Antibody swaps against a polymerase/histidinol phosphatase domain

Target, a bacterial polymerase/histidinol phosphatase N-terminal domain-containing protein: MVYDFHTHTLLSDGEFSPIELIRRALVNNYRAIALTDHASLGELPRIIQETTEACALARSHWNIFAIPGIELTHVPAYAIAEAAKKAKELGAWIVVVHGERE

Starting antibody Fv: VH: EVQLVQSGGGLVQPGRSLRLSCTASGFDFSFFYMSWVRQAPGKGLEWVGFIDDAADGYTTEYAASVKGRFTISRDDSKSIAYLQMNSLKTEDTAVYYCTRLTLVSAYWGQGTLVTVSS VL: DVVMTQSPLSLPVTPGEPASISCRSSQSVEEVFGYPRLDWYLQKPGQSPQLLIYLASFRASGVPDRFSGSGSGTDFTLKISRVEAEDVGVYYCMQKTEDYRATFGPGTKVDIK

A model of the two together, with the target as the first chain:
């Protein structure tokens, strides 16, 4: 079984729309994928909403565990814990903390 | 609307065979593995086995209690899953359910009674 | 082979009161992205089982928020904050493996006193 915990779509710096990325993962025999686009604080609601909708649609049509997430990017170190909590409240199932500091 | 409609079943003598069918609608059957679960009268639920989709080569696995006697198959063109039960024993008496299970959802057929009795 | 147990096996309740059902696995339940592959089902009298909780803590579509699940590793709990008459039936926990094998607990019969 193949998992990918850390992926990016056109919502940030990836090449594919959320649903197309999930479909490509399915074709490559992935059973689970997390959509974890780069996000700053202002982008959280939009990115989480769009990945949530794409993941739910994919799960309704295909046997793949697709979950919405984000990768916190350009978030000041002192705000990371609160931003991660906000992302979870907005519906992210996984939060990746990028090594970047501002 | 996702539906799983079961057919087959009935009363059979020990040693005989029976085939159950599960017709799926409301979703693309070819993308999902299908499972069978049974429930003996007055007892709990027991997993029987599954059949995977074409992308994973239609692989099957079975519970030890039925392995070698039961065969799960599917016809994706008709959206039907099958349970072939050979060499039936009285302990195989149960309601048999077909299911579509994922990590986040479950759909169950209405159940089909199989009674194995002399 | 994974063995699942449940406690209690029989749970008489009064409507409006809370209920709690325990599920224990003989082996640590497998996870996906840190979420345990542990489901809860309700089988109402005369019906097929229905999914209540998946991945230990997520409510299935249409399930009231009085149902909640928790746990990790080998120990899991289903709670009903205020039991209603339509909650009568048998509750099963079920663990799943990465290769789609599944094991049900023995069931907990919830009935009105």
């Amino acid at each position: 079984m193949v998992y990918d915990f850390h992926t990016h779509t056109l919502l940030s710096d990836g090449e594919f729309s959320p649903i197309e990325l999930i479909r490509r993962a399915l074709v490559n025999n992935y059973r689970a994928i997390a959509l974890t686009d780069h996000a700053s604080l202002g982008e959280l609601p939009r990115i989480i909403q769009e990945t949530t909708e794409a993941c739910a649609l994919a799960r309704s049509h295909w046997n793949i565990f697709a979950i919405p997430g984000i990768e916190l990017t350009h978030v000041p170190a002192y705000a990371i814990a609160e931003a991660a909590k906000k992302a979870k409240e907005l519906g992210a199932w996984i939060v990746v903390v990028h090594g970047e500091r501002e | 609307e996702v539906q799983l409609v079961q057919s087959g079943g009935g009363l059979v003598q020990p040693g005989r065979s029976l085939r159950l069918s599960c017709t799926a609608s409301g979703f693309d059957f070819s993308f999902f593995y299908m499972s069978w679960v049974r429930q003996a009268p007055g007892k709990g639920l027991e997993w029987v086995g599954f059949i995977d989709d074409a992308a994973d080569g239609y692989t099957t696995e079975y519970a030890a209690s039925v392995k070698g006697r039961f065969t799960i198959s599917r016809d994706d063109s008709k959206s039907i899953a099958y349970l072939q039960m050979n060499s039936l024993k009285t302990e195989d008496t149960a309601v048999y359910y077909c299911t579509r299970l994922t990590l986040v959802s479950a759909y169950w057929g209405q159940g089909t009674l199989v009674t194995v009795s002399s | 082979d994974v063995v699942m147990t449940q406690s209690p096996l029989s749970l008489p309740v009064t409507p409006g009161e809370p209920a709690s059902i325990s599920c224990r696995s003989s082996q640590s339940v497998e996870e996906v992205f840190g979420y345990p592959r542990l489901d809860w089902y309700l089988q109402k009298p005369g019906q097929s089982p229905q999914l209540l909780i998946y991945l230990a803590s997520f409510r299935a579509s249409g399930v009231p928020d009085r149902f909640s699940g928790s746990g990790s590793g080998t120990d899991f709990t289903l709670k009903i904050s205020r039991v209603e008459a339509e909650d009568v039936g048998v509750y099963y926990c079920m663990q799943k493996t990465e290769d789609y094998r599944a094991t049900f607990g023995p069931g907990t019969k919830v009935d009105i006193k």

Antibody residues carry H: (heavy) or L: (light) and are numbered sequentially along each chain; target residues have no prefix. At the starting site, heavy-chain aromatics cover His61, Trp62 and Asn63, both chains surround Phe65, and the light chain reaches Tyr3 and Trp93. All structures and binding changes here are computed, not measured.

1. L:Val32 rests against Tyr3 and Phe65, while L:Tyr35 lies on Trp93 and hydrogen-bonds to its backbone. If we make L:Val32Ile and L:Tyr35Leu, do we lose affinity? Prediction: Yes, affinity falls. No reliable pose emerges. Losing the tyrosine's ring may matter, but the bulkier isoleucine could also contribute.

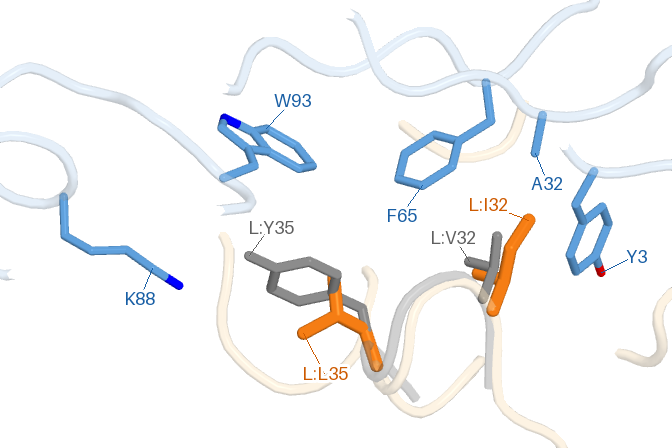
L:Tyr35Leu and L:Val32Ile overlaid on the earlier pose, with old side chains gray, new ones orange, and target residues including Phe65 and Trp93 blue. Each close-up shows one of several predicted models, with close polar atoms joined by dashes; some don't hold up in repeat predictions, and the text doesn't count them.

2. H:Arg100 only grazes Ser60. Does H:Arg100Leu gain or lose affinity against the running best? Prediction: It loses affinity. The variant's placement is uncertain, and so faint a contact does not explain the loss. The arginine may instead support its own loop.

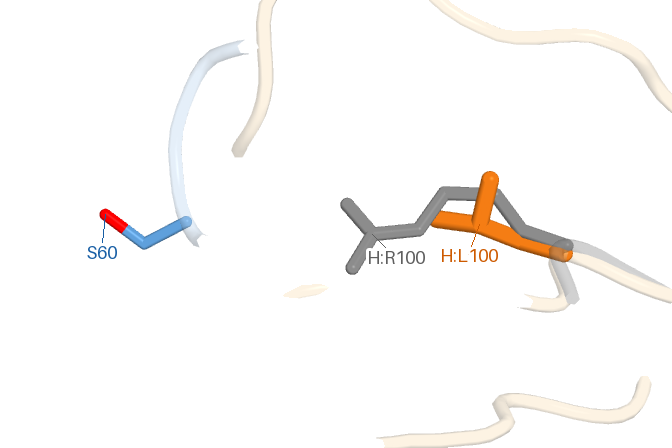
H:Arg100Leu overlaid on the earlier pose, beside Ser60.

3. H:Asp56 brushes Asn29 and Arg31. If the binder carried H:Asp56Ile, would binding get stronger? Prediction: Yes, much stronger, and the swap is carried forward. Isoleucine settles against Arg31. Although arginine is charged, its long side chain offers a hydrocarbon surface, which probably suits this nonpolar neighbour.

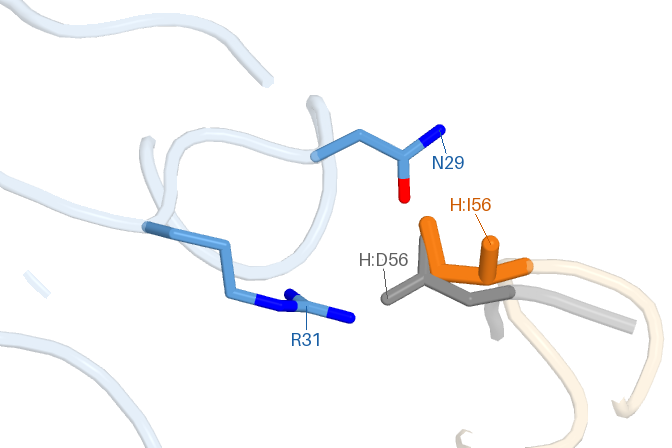
H:Asp56Ile with Asn29 and Arg31.

4. In the running best, L:Tyr100 touches Met1 and hydrogen-bonds to Asn63. Should we expect L:Tyr100His to leave binding intact, or change it? Prediction: Change it, for the worse. Histidine scarcely reaches Met1 and loses the Asn63 bond, probably because it is shorter. A new hydrogen bond from L:Glu98 to the Met1 backbone does not compensate.

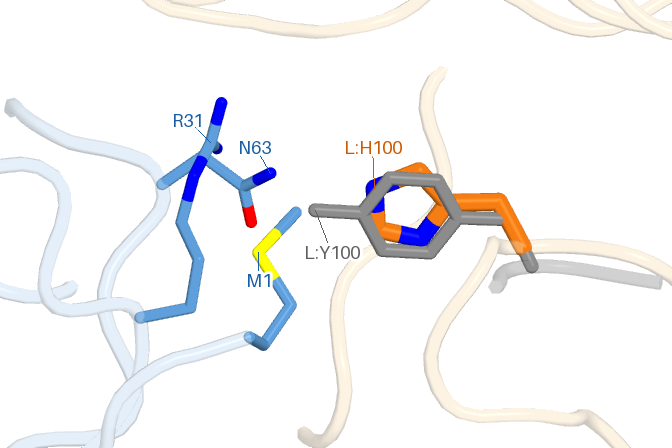
L:Tyr100His with Met1, Arg31 and Asn63.

5. H:Asp53 forms a salt bridge with Arg31. Does H:Asp53Tyr hurt or help binding? Prediction: It hurts badly. No dependable pose is found. Tyrosine removes the negative charge and adds bulk, either of which could disrupt the fit around Arg31.

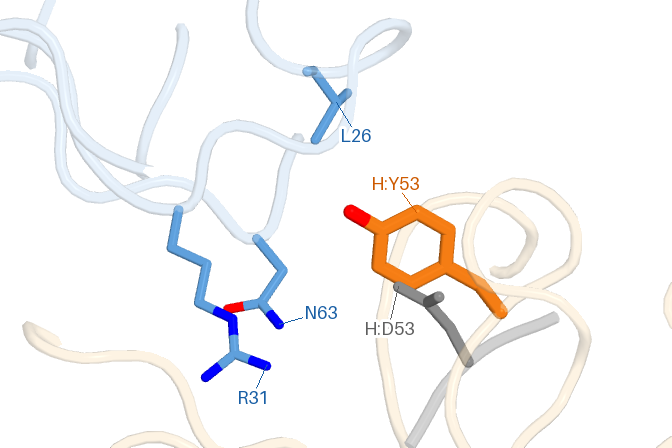
H:Asp53Tyr with Leu26, Arg31 and Asn63.

6. L:Tyr35 bonds to Trp93, which framework residue L:Tyr54 skims; L:Glu98 touches Met1 and Tyr3; L:Tyr100 spans Met1 and Asn63. Are L:Tyr35Phe, L:Tyr54Arg, L:Glu98Asp and L:Tyr100His together favourable or unfavourable? Prediction: Strongly unfavourable. The pose is unresolved. The histidine, already a setback alone, probably contributes, but the other swaps cannot be judged separately.

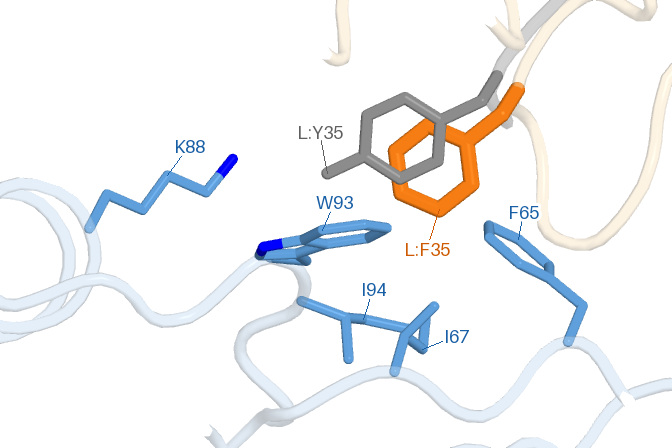
L:Tyr35Phe with Phe65, Ile67 and Trp93.

7. H:Leu103 sits against Phe65, and L:Tyr35 still bonds to the Trp93 backbone. If we make H:Leu103Gln and L:Tyr35Phe, do we lose affinity? Prediction: No, we gain it, and both swaps join the running best. Glutamine keeps the Phe65 contact, while phenylalanine gives up the hydrogen bond and touches both Phe65 and Trp93. Broader aromatic packing may repay the lost bond, though neither swap is isolated.

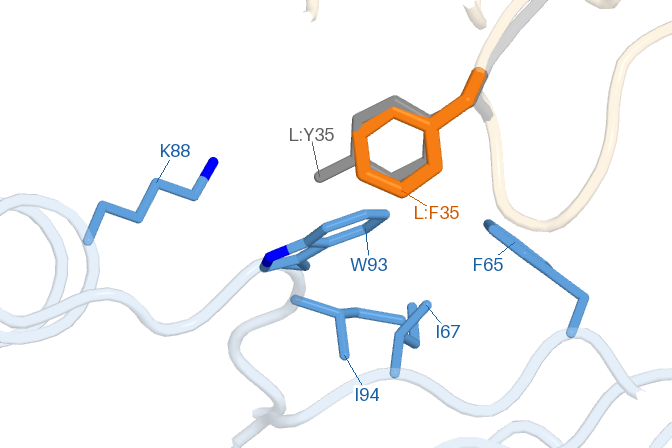
L:Tyr35Phe among Phe65, Lys88 and Trp93.

8. H:Phe32 covers His61, Trp62 and Asn63, and L:Tyr100 contacts Met1 and Asn63. Does a variant with H:Phe32Val and L:Tyr100Arg gain or lose affinity? Prediction: It loses a great deal. Valine misses His61, and the new arginine lies near the similarly charged Arg31. Lost contacts and repulsion probably outweigh new contacts from H:Asp28 to Trp62 and from H:Phe31 to Arg23.

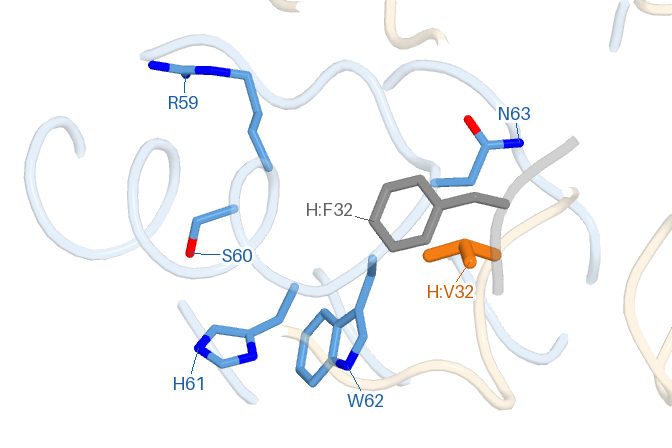
H:Phe32Val with His61, Trp62 and Asn63.

9. H:Tyr33 leans on Asn63, which H:Thr102 grazes; L:Phe35 touches Phe65 and Trp93; L:Glu98 meets Met1 and Tyr3. With H:Tyr33Phe, H:Thr102Ile, L:Phe35Tyr and L:Glu98Val, would binding get stronger? Prediction: No, it would weaken sharply. The antibody cannot be placed reliably. Three swaps remove polar groups, which may be costly, but the cause remains unclear.

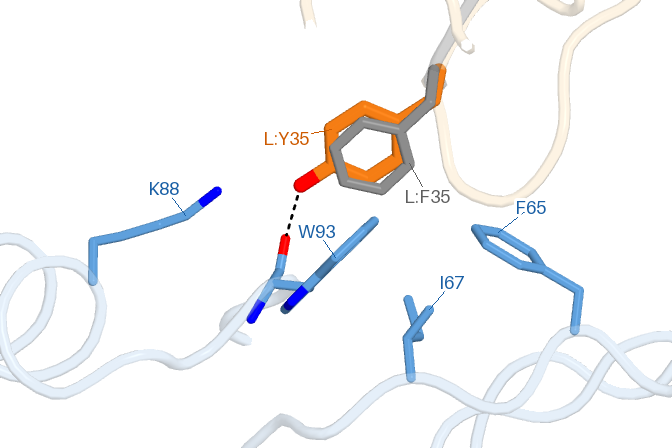
L:Phe35Tyr with Phe65, Ile67 and Trp93.

10. H:Phe32 lies along His61, Trp62 and Asn63, and H:Gln103 against Phe65. Should we expect H:Phe32Tyr with H:Gln103Leu to leave binding intact, or change it? Prediction: Change it, much for the worse. Leucine still meets Phe65, but tyrosine loses His61. Elsewhere, H:Phe31 leaves Leu26 and L:Tyr100 loses its Asn63 bond. The added hydroxyl may shift the interface, although removing the glutamine could matter too.

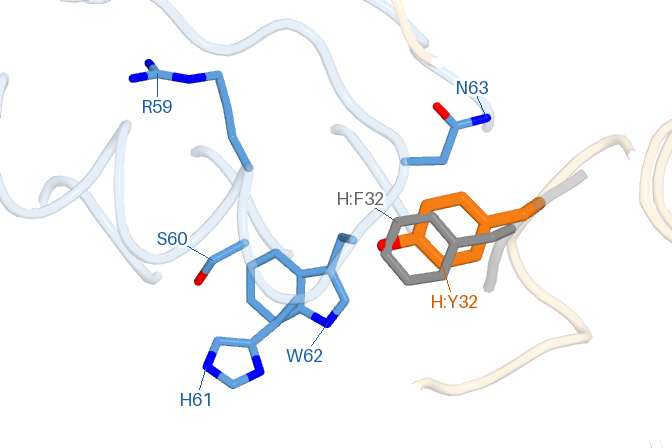
H:Phe32Tyr with His61, Trp62 and Asn63.

11. H:Ala55 hardly reaches Asn29 and Arg31. Does H:Ala55Gln hurt or help binding? Prediction: Neither, so the running best keeps alanine. Glutamine hydrogen-bonds to Asn29 and the backbones of Leu26 and Val27, and L:Glu98 gains a bond to Tyr3. These bonds may merely repay the cost of taking polar groups out of water.

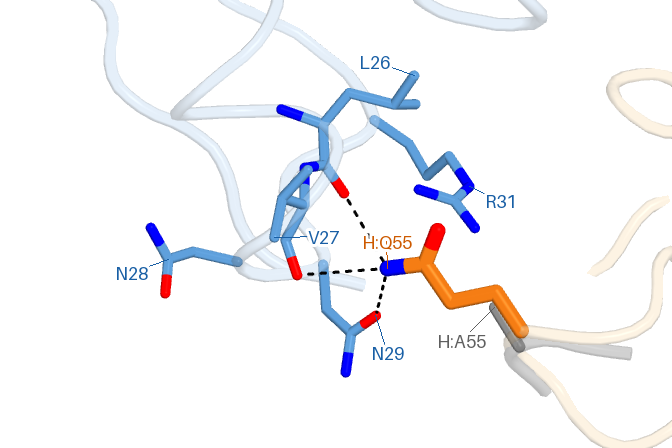
H:Ala55Gln with Leu26, Val27 and Asn29.

12. H:Phe31 touches Leu26 and Trp62, H:Thr102 skims Asn63, L:Leu55 meets Phe65, and L:Tyr100 spans Met1 and Asn63. Are H:Phe31Val, H:Thr102Ser, L:Leu55Ser and L:Tyr100Ser together favourable or unfavourable? Prediction: Very unfavourable. H:Val31 and H:Ser102 only brush Asn63, L:Ser55 hardly reaches Phe65, and L:Ser100 has no lasting contact. L:Phe35 picks up Ile67, but shrinking all these side chains probably sacrifices too much packing.

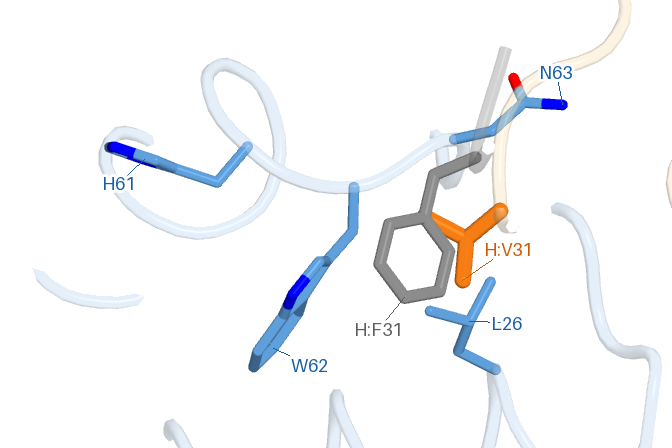
H:Phe31Val with Leu26, Trp62 and Asn63.

13. H:Ala55 grazes Asn29 and Arg31, L:Phe35 touches Phe65 and Trp93, L:Arg37 hydrogen-bonds to Tyr3, and L:Leu55 meets Phe65. If we make H:Ala55Gln, L:Phe35Tyr, L:Arg37Gly and L:Leu55Val, do we lose affinity? Prediction: No, we gain it, and all four are kept. Glutamine lies against Asn29, bonding to it and the Leu26 backbone. Tyrosine keeps both aromatic contacts and restores the Trp93 backbone bond, valine retains Phe65, and glycine makes no stable contact. Since the glutamine alone is neutral, the gain probably involves the light-chain swaps, perhaps by easing crowding.

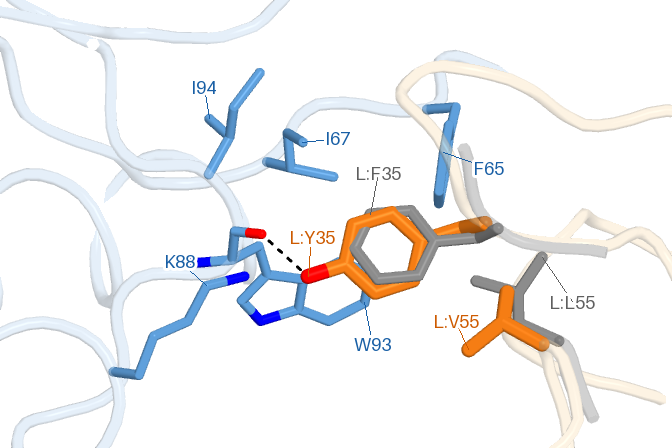
L:Phe35Tyr and L:Leu55Val with Phe65, Ile67 and Trp93.

14. H:Phe31 touches Leu26 and Trp62 and shares a backbone hydrogen bond with Asn63; H:Gln55 bonds to Leu26 and Asn29. Does combining H:Phe31Ile and H:Gln55Asn gain or lose affinity? Prediction: It loses heavily. Isoleucine retains only Trp62, asparagine scarcely reaches Asn29, and L:Tyr100 loses its Asn63 bond. Shorter reach and branching near the backbone may together unsettle the fit.

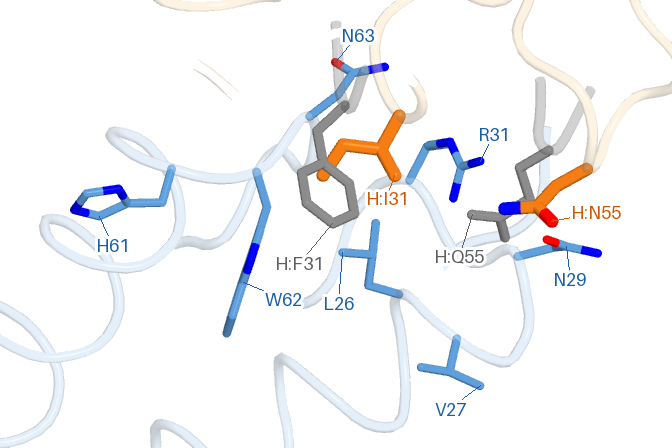
H:Phe31Ile and H:Gln55Asn with Leu26, Asn29, Trp62 and Asn63.

15. H:Asp52 has no persistent target contact, whereas L:Phe33 nestles among Tyr3, Asp4, Phe5, Ala32, Ile33, Ala34, Phe65 and Ile67. With H:Asp52Phe and L:Phe33His, would binding get stronger? Prediction: No, it would be far weaker. No trustworthy pose results. Polar histidine probably suits this largely hydrophobic pocket poorly, though the bulky H:Phe52 could also distort its loop.

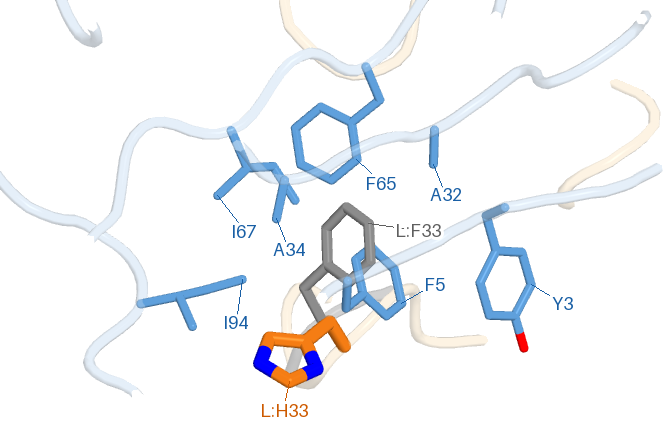
L:Phe33His with Tyr3, Phe5, Phe65 and Ile67.

16. H:Phe31 still contacts Leu26, Trp62 and the Asn63 backbone. Should we expect H:Phe31Gln to leave binding intact, or change it? Prediction: Leave it about intact, so the running best stands. Glutamine rests only on Trp62. The ring therefore seems dispensable, and its removal alone is unlikely to explain trials 12 and 14.

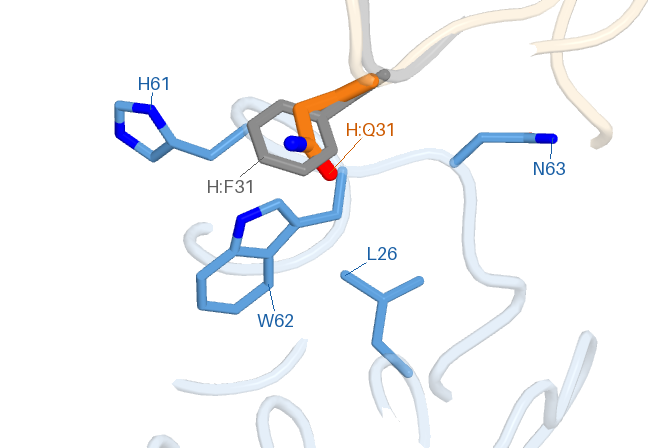
H:Phe31Gln with Leu26, Trp62 and Asn63.

17. H:Thr102 brushes Asn63, and L:Phe58 lies against Trp93. Does H:Thr102Ile with L:Phe58Arg hurt or help binding? Prediction: It hurts greatly. Isoleucine presses on Asn63, and both arginine and L:Tyr54 meet Trp93, while H:Gln55 loses its packing against Asn29. These contacts do not explain so large a drop; partly burying a new charge is one possibility.

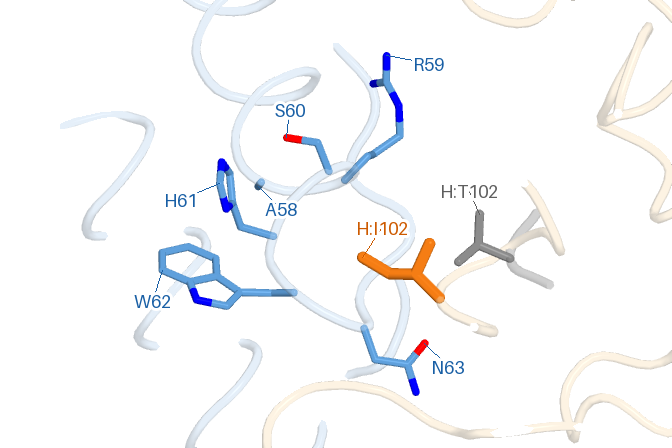
H:Thr102Ile with Arg59, Trp62 and Asn63.

The overall best comes from trial 13 and is predicted to bind far better than the start, with a confidently modelled interface. It carries H:Ala55Gln, H:Asp56Ile, H:Leu103Gln, L:Arg37Gly and L:Leu55Val, with L:Tyr35 restored.

Final sequence: VH: EVQLVQSGGGLVQPGRSLRLSCTASGFDFSFFYMSWVRQAPGKGLEWVGFIDDAQIGYTTEYAASVKGRFTISRDDSKSIAYLQMNSLKTEDTAVYYCTRLTQVSAYWGQGTLVTVSS VL: DVVMTQSPLSLPVTPGEPASISCRSSQSVEEVFGYPGLDWYLQKPGQSPQLLIYVASFRASGVPDRFSGSGSGTDFTLKISRVEAEDVGVYYCMQKTEDYRATFGPGTKVDIK

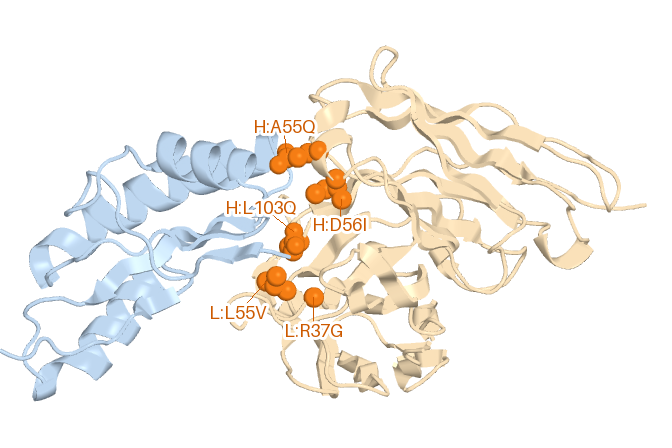
The final complex, with the target pale blue, the binder pale orange, and side chains that differ from the start as orange spheres.

For this target, the predictions favour giving Arg31 both a nonpolar neighbour, H:Ile56, and an acidic partner, H:Asp53. They also favour L:Tyr100 reaching Asn63 and, for unclear reasons, keeping H:Arg100. Single swaps support each of these choices.

Evidence from combined swaps favours L:Phe33 in the hydrophobic pocket, H:Phe32 along His61 to Asn63, and aromatic rings at L:35 and L:58 against Trp93. H:Gln103 and L:Val55 beside Phe65, H:Gln55 beside Asn29, and L:Gly37 are favoured as parts of combinations, while H:31 accepts phenylalanine or glutamine. The predictions discourage placing positive charge near Arg31, making the pocket's ring polar, or shrinking several packing residues together, and extra hydrogen bonds alone need not raise predicted affinity.